# Side-chain edits in a minibinder against a carboxypeptidase regulatory-like domain-containing protein

The target is a carboxypeptidase regulatory-like domain-containing protein from a Planctomycetaceae bacterium.

Target sequence: MRTLHLLAILSLLVFTGCHDPHVSGHVKFSDGTPLTGGVVILQNETSQGIGEIYPDGSFTMYQYKPGDGLKRGQYKGYISGAVIADDAGNTTSLIPAKYADMSASGITYDSDKDKGKLDIVIDAKPPN

Starting binder sequence: MRYLIKVYQNKNFLLVAYAFEDDGLIVLNYVVIKDGERYTLEFEDYAEDEEEAEEIFEERKEEVKEALQ

Predicted structure:
Amino acid sequence: MRTLHLLAILSLLVFTGCHDPHVSGHVKFSDGTPLTGGVVILQNETSQGIGEIYPDGSFTMYQYKPGDGLKRGQYKGYISGAVIADDAGNTTSLIPAKYADMSASGITYDSDKDKGKLDIVIDAKPPN
Amino acid sequence: MRYLIKVYQNKNFLLVAYAFEDDGLIVLNYVVIKDGERYTLEFEDYAEDEEEAEEIFEERKEEVKEALQ
């Protein structure tokens, strides 16, 4: 009887603290103007996070559903879909092309150094 | 683990499909950002490969454009 209670208590202790950290920030141009759309993507060899960019430039990373955070680690990133389509299907890019390329974007996140904050500055002025 | 992300944006809204493989299929889930609000769409789509997933995304994109115009 007492041995079963001890094992049950140990089992409960194993399941505490299973949340992934919150990661959020803003995307802005060099003049402080917010990037008004697109998606921030962070990737490493085991994990991928996504954060939709709101009109004020803010985003919060998630892996499977909003609110589940981003696993600790080191990530490279890029911005996808920062393009405005018109009714005729013509598109205008909001950012320089390098930011859509993970190897060229210069976007990185390190959970130990950055501690849940990822502020991205696009080295350009917003398009007209 | 591999995730497929499709994004469309116009002056009115941002549409995102976040897709993952489940049991040999690609499962597409959808989010819309409009007027600063986030809406998760209540349906899923299923594709056998990335080409089909892209076709399905294009069809959903046109449906959302019409619905939100």
């Amino acid at each position: 009887m007492r041995t079963l209670h001890l094992l049950a208590i140990l089992s409960l202790l194993v399941f505490t603290g299973c949340h992934d950290p919150h990661v959020s920030g803003h995307v802005k141009f060099s003049d402080g103007t917010p990037l008004t759309g697109g998606v921030v993507i962070l990737q490493n060899e085991t994990s991928q996070g996504i954060g939709e960019i709101y009109p004020d430039g803010s985003f919060t990373m998630y892996q499977y559903k909003p609110g589940d955070g981003l696993k600790r680690g080191q990530y490279k990133g890029y911005i996808s879909g920062a393009v405005i389509a018109d009714d005729a299907g013509n598109t205008t890019s909001l950012i320089p092309a390098k930011y859509a390329d993970m190897s060229a974007s210069g976007i990185t996140y390190d959970s130990d150094k950055d501690k849940g904050k990822l502020d991205i500055v696009i080295d350009a002025k917003p398009p007209n | 683990m591999r995730y497929l992300i499709k994004v469309y944006q116009n002056k009115n809204f941002l549409l995102v499909a976040y897709a993952f493989e489940d049991d040999g299929l690609i499962v597409l889930n959808y989010v819309v950002i409009k007027d600063g609000e986030r809406y998760t769409l209540e349906f899923e789509d299923y594709a056998e490969d990335e080409e089909e997933a892209e076709e399905i995304f294009e069809e959903r994109k046109e449906e959302v454009k019409e619905a939100l115009q």

Nothing here is measured; all structures and effects on binding are predicted.

## 1. Q9→E and V16→W

Q9→E replaces a binder glutamine on strand 1 that contacts target G37 and I84 and hydrogen-bonds to the G38 and A85 backbones. V16→W enlarges a strand 2 valine resting against target V39. With both edits, predicted binding comes out far weaker than for the starting design, which remains the current lead. The mutant cannot be placed reliably, and either the charge or the bulk could be responsible.

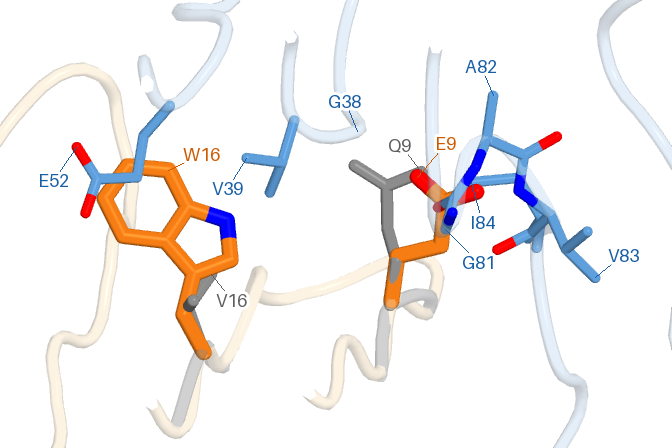
Q9→E and V16→W overlaid on the earlier pose near target G38, V39 and I84, with old side chains gray, new ones orange and target residues blue. Each close-up shows one of several predicted models, with close polar atoms joined by dashes; only those that persist from model to model count as bonds in the text.

## 2. V16→D and G36→V

V16→D puts an acid where the binder meets target V39, while G36→V replaces a loop glycine that grazes target Y54 and P55. Following these edits, the target is expected to be bound far worse than by the current lead, and neither is kept. No dependable pose emerges. Burying a carboxylate and restricting a glycine loop are both plausible costs.

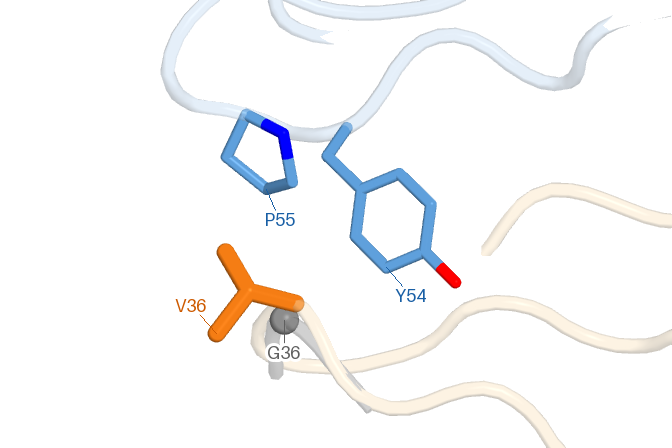
G36→V overlaid on the earlier pose beside target Y54 and P55.

## 3. N10→T

N10→T alters a binder loop residue in marginal contact with target I84 and A85. Computed affinity increases, and this mutant becomes the current lead. Threonine touches the same residues just as lightly. Elsewhere, binder Y3 gains contact with target I50, while binder Q9 loses its bond to target G38 and binder Y18 leaves target Y62. These shifts do not clearly explain the gain.

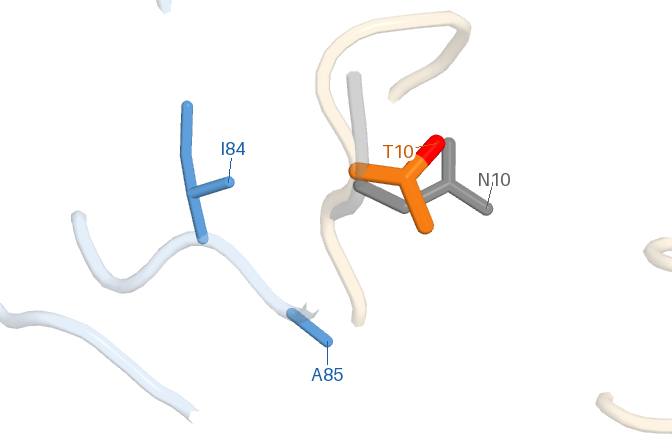
N10→T beside target I84 and A85.

## 4. R2→N

R2→N removes a positive charge from the binder's N-terminal loop, where arginine brushes target Q43 and Q48. Modelled binding comes out about equal to that of the current lead, so R2 stays. Asparagine still skims Q48, and contacts elsewhere are both gained and lost. The arginine probably contributes little here.

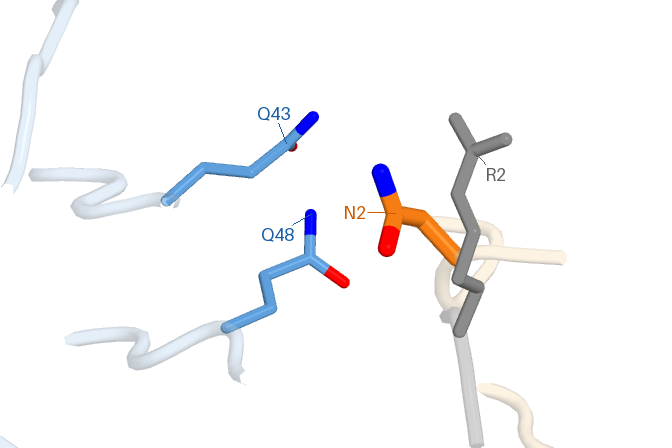
R2→N near target Q43 and Q48.

## 5. Y3→S and R38→V

Y3→S removes a binder ring on strand 1 that lies against target Q48, I50 and Y64. R38→V replaces a strand 4 arginine that forms a salt bridge with target E52, hydrogen-bonds to Y62 and contacts Y54 and P66. The target is predicted to be bound far worse than by the current lead, and both edits are dropped. The mutant has no trustworthy pose. Both replacements shorten well-connected side chains, so their effects cannot be separated.

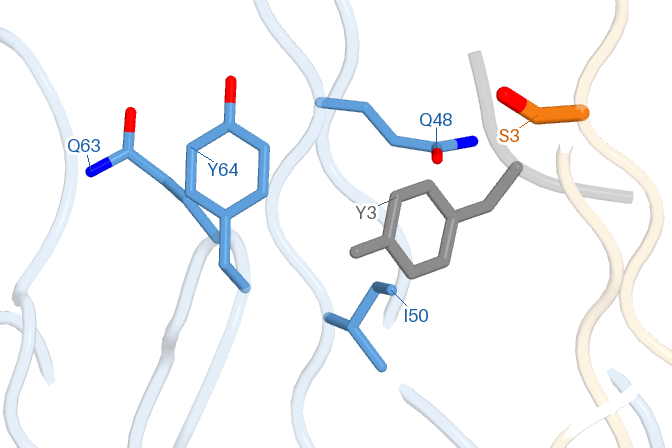
Y3→S overlaid on the earlier pose near target Q48, I50 and Y64.

## 6. L14→A

L14→A trims a binder leucine on strand 2 that sits against target G38. Predicted affinity falls sharply relative to the current lead, which is retained. Alanine makes no lasting target contact, and binder Q9 loses its contacts with target G81 and I84, though it regains its bond to G38. A methyl group is probably too short to reach this stretch of target backbone.

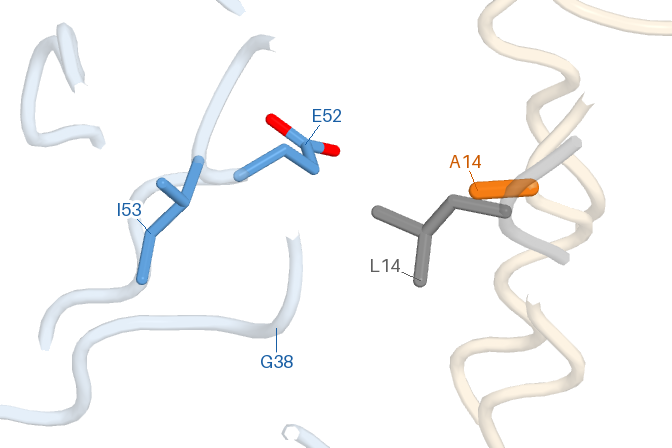
L14→A near target G38, E52 and I53.

## 7. R38→Q

R38→Q neutralizes the binder arginine that pairs with target E52 and engages Y54, Y62 and P66. With this edit, computed binding comes out far weaker than for the current lead, so arginine stays. Glutamine hydrogen-bonds to Y54 and still touches P66, but the salt bridge and the Y62 bond are gone. Polarity alone apparently cannot replace the charge and reach of arginine.

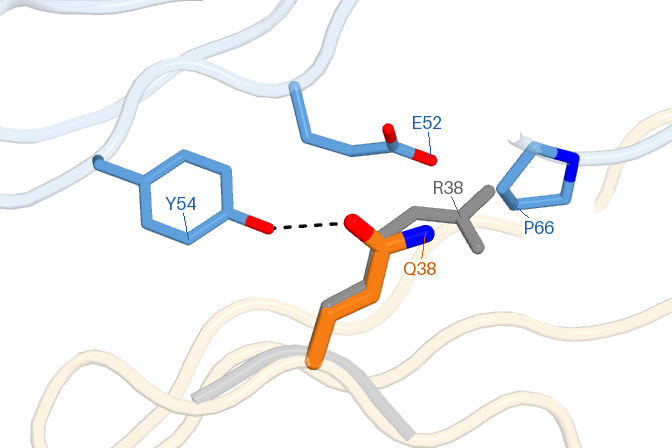
R38→Q near target E52, Y54 and P66, with the old binder overlaid on the new pose.

## 8. L14→Q

L14→Q exchanges the binder leucine beside target G38 for an amide. The target is expected to be bound better than by the current lead, and the edit is carried forward with N10→T. Glutamine hydrogen-bonds to the backbones of target G38 and I53, while contacts near the binder's N-terminus rearrange. It probably suits this site because it has both the length that alanine lacks and the polar tip that leucine lacks.

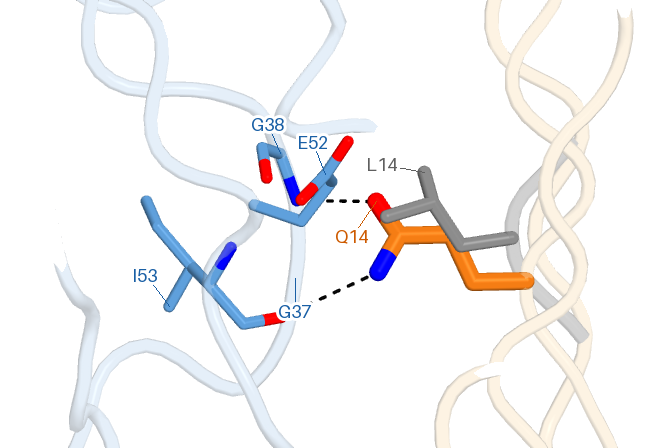
L14→Q beside target G37, G38, E52 and I53.

## 9. R2→M and Q9→L

R2→M replaces the binder loop arginine, which now contacts target I50 and makes a backbone hydrogen bond with Q48. Q9→L replaces the strand 1 glutamine, now touching target I84 and bonded to the V83 and A85 backbones. Modelled affinity increases, and both edits enter the current lead.

Methionine lies against target S47 and Q48. Leucine nestles among target G37, V83 and I84 and preserves the main-chain bond to A85. A nonpolar side chain plausibly suits that patch, but neither edit can be credited alone.

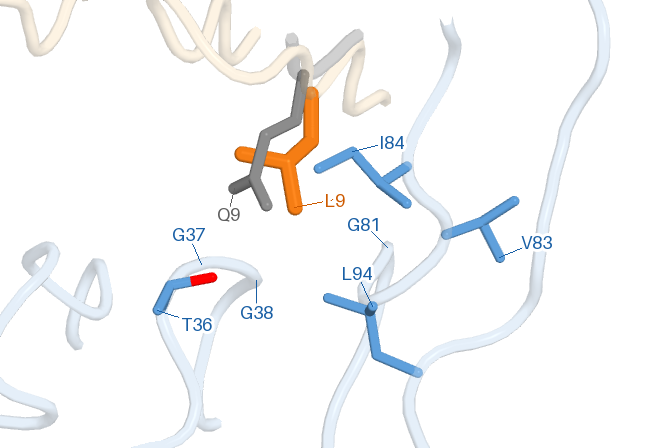
Q9→L among target G37, V83, I84 and L94.

## 10. Y8→V and I33→L

Y8→V shrinks a binder residue on strand 1 that covers target A85, and I33→L reshapes one on strand 3 that meets target E52 and Y54. Predicted binding comes out far weaker than for the current lead, and the pair is discarded. No reliable pose is found. The lost ring or leucine's lower strand propensity could each matter.

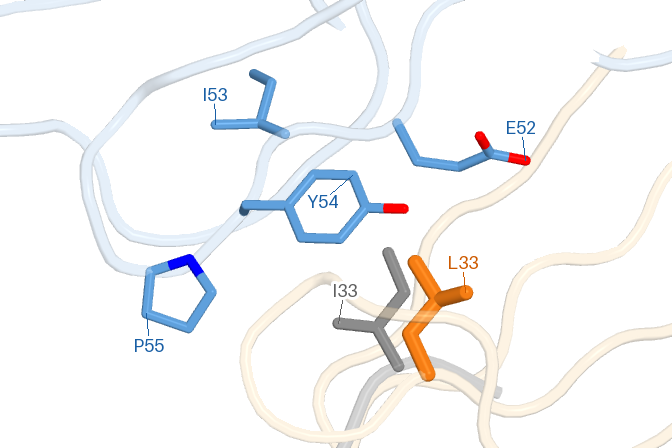
I33→L overlaid on the earlier pose near target E52 and Y54.

## 11. V7→L and R38→E

V7→L lengthens a binder residue on strand 1 that touches target G81, while R38→E reverses the charge facing target E52. The target is predicted to be bound far worse than by the current lead, so neither edit is kept. Leucine extends its contacts to target G38, V39 and S80, whereas glutamate makes only a hydrogen bond to target Y54. Repulsion from E52 is a likely cause, although harm from the leucine is not excluded.

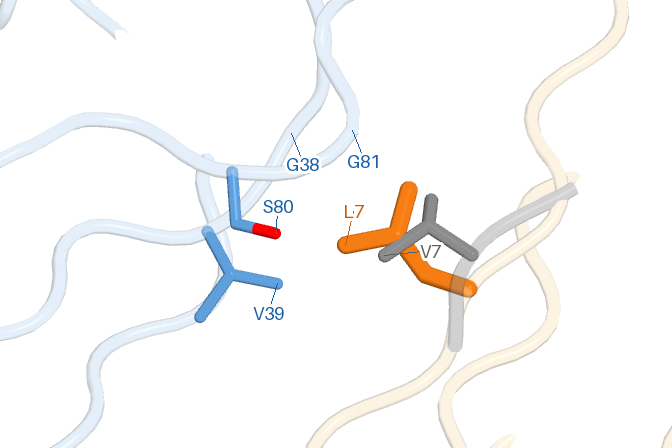
V7→L among target G38, V39, S80 and G81.

## 12. T40→E

T40→E adds an acid on binder strand 4, where threonine has no persistent target contact. Computed affinity roughly matches that of the current lead, and the edit is not adopted. Glutamate only grazes target P66, which suggests that the position is too peripheral for this charge to matter much.

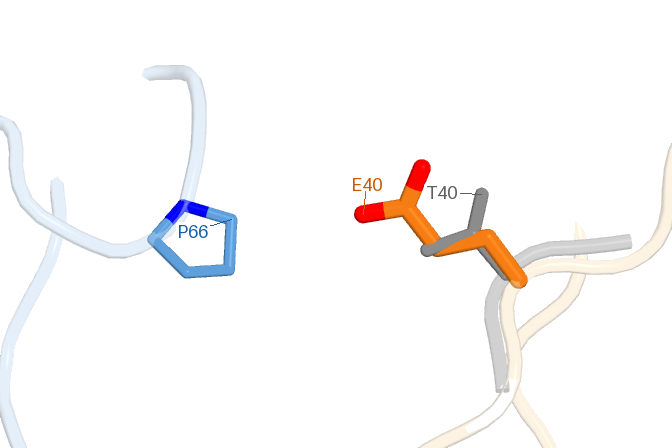
T40→E near target P66.

## 13. R38→F

R38→F substitutes a nonpolar ring for the binder arginine that engages target E52, Y54, Y62 and P66. Modelled binding comes out far weaker than for the current lead, which stands. The mutant's placement is uncertain, but phenylalanine can supply neither a salt bridge nor a side-chain hydrogen bond, which probably accounts for the loss.

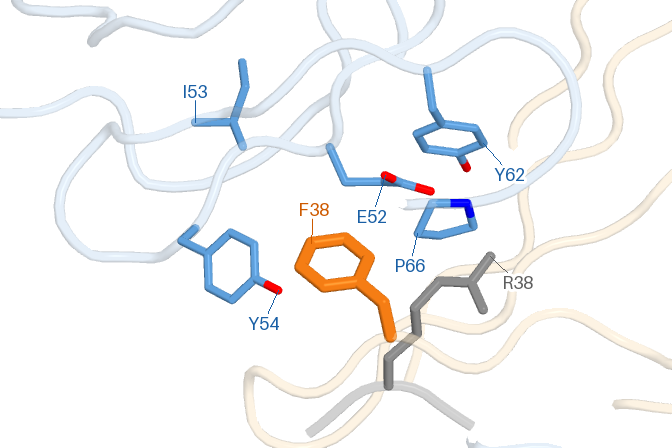
R38→F near target E52, Y54, Y62 and P66.

## 14. R38→Y

R38→Y puts a hydroxyl-bearing ring in place of the same binder arginine, the partner of target E52. The target is expected to be bound worse than by the current lead, and R38 is again retained. Tyrosine stays against target Y54 and P66 without the E52 and Y62 interactions, while binder M2 gains contact with target I50 and Y62. This packing may explain why the penalty is milder than with glutamine or phenylalanine.

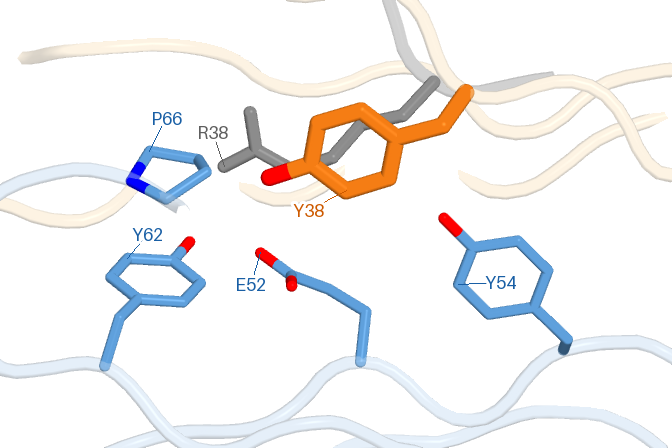
R38→Y near target E52, Y54, Y62 and P66.

## 15. V16→S

V16→S replaces the strand 2 binder valine that leans on target V39 with a small polar residue. Predicted affinity increases, and the mutant becomes the current lead. Serine only skims target V39 and E52. Binder M1 gains contact with target S47 and Q48, and binder M2 with target I50, while binder Q14 loses its contact with target G37 and its bond to I53. The smaller residue may let the binder settle differently, but its own contacts do not explain the gain.

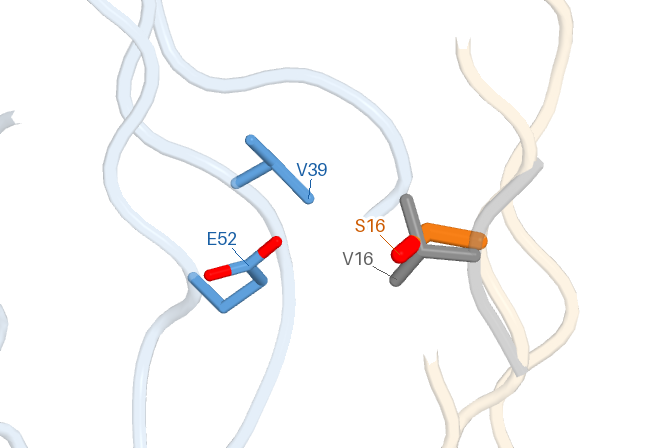
V16→S beside target V39 and E52.

## 16. Y18→Q

Y18→Q replaces a binder tyrosine on strand 2 that now rests on target I50 and E52 and hydrogen-bonds to the latter. Computed binding comes out far weaker than for the current lead, so tyrosine stays. Glutamine keeps contact with I50 and bonds to the target Q63 backbone, but loses E52, and binder M1 and M2 also shed contacts. The site seems to need a broad ring with a polar tip.

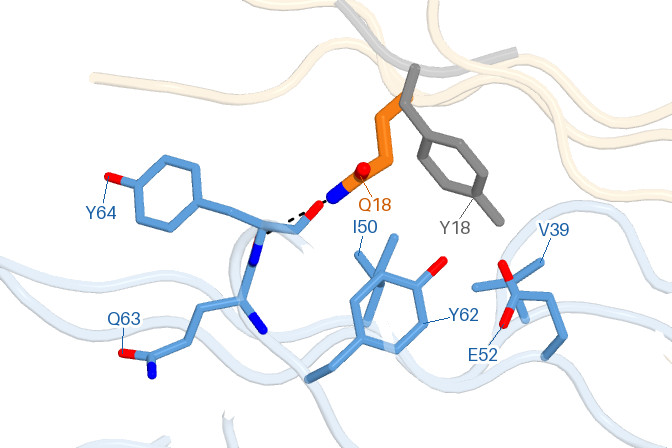
Y18→Q among target I50, E52, Y62 and Q63.

## What the predictions favor

The best design overall is mutant 15, which carries R2→M, Q9→L, N10→T, L14→Q and V16→S. It is predicted to bind far better than the starting design, through a confidently modelled interface.

Final binder sequence: MMYLIKVYLTKNFQLSAYAFEDDGLIVLNYVVIKDGERYTLEFEDYAEDEEEAEEIFEERKEEVKEALQ

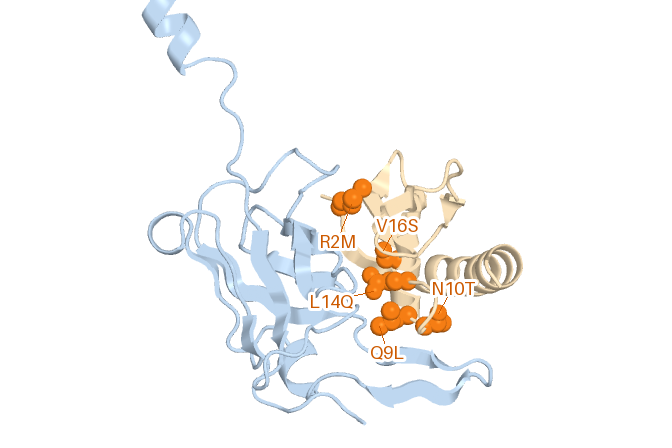
The final complex, with the target pale blue, the binder pale orange and side chains that differ from the start as orange spheres.

The predictions favor a binder that surrounds target E52. Binder R38 supplies the salt bridge while engaging target Y54, Y62 and P66. Binder Y18 hydrogen-bonds to the same glutamate and covers target I50, and the branched binder residues V31 and I33 pack alongside E52. Arginine at 38 and tyrosine at 18 are both supported by single edits.

At the backbone of target G38, the predictions favor a long hydrogen-bonding side chain, glutamine, at binder position 14. They also prefer serine to valine at 16 and threonine to asparagine at 10, for less evident reasons. Binder L9 fits the nonpolar patch at target V83 and I84, and binder M2 reaches target I50 and Y64, although their benefit is seen only as a pair.

The edits to avoid are replacing binder R38 with a neutral residue, cutting position 14 back to alanine and trading Y18 for glutamine. Acids at binder positions 9, 16 or 38, tryptophan at 16, and the edits to Y3, V7, Y8, I33 and G36 also accompany large predicted losses, but only in double mutants, so their individual costs remain uncertain.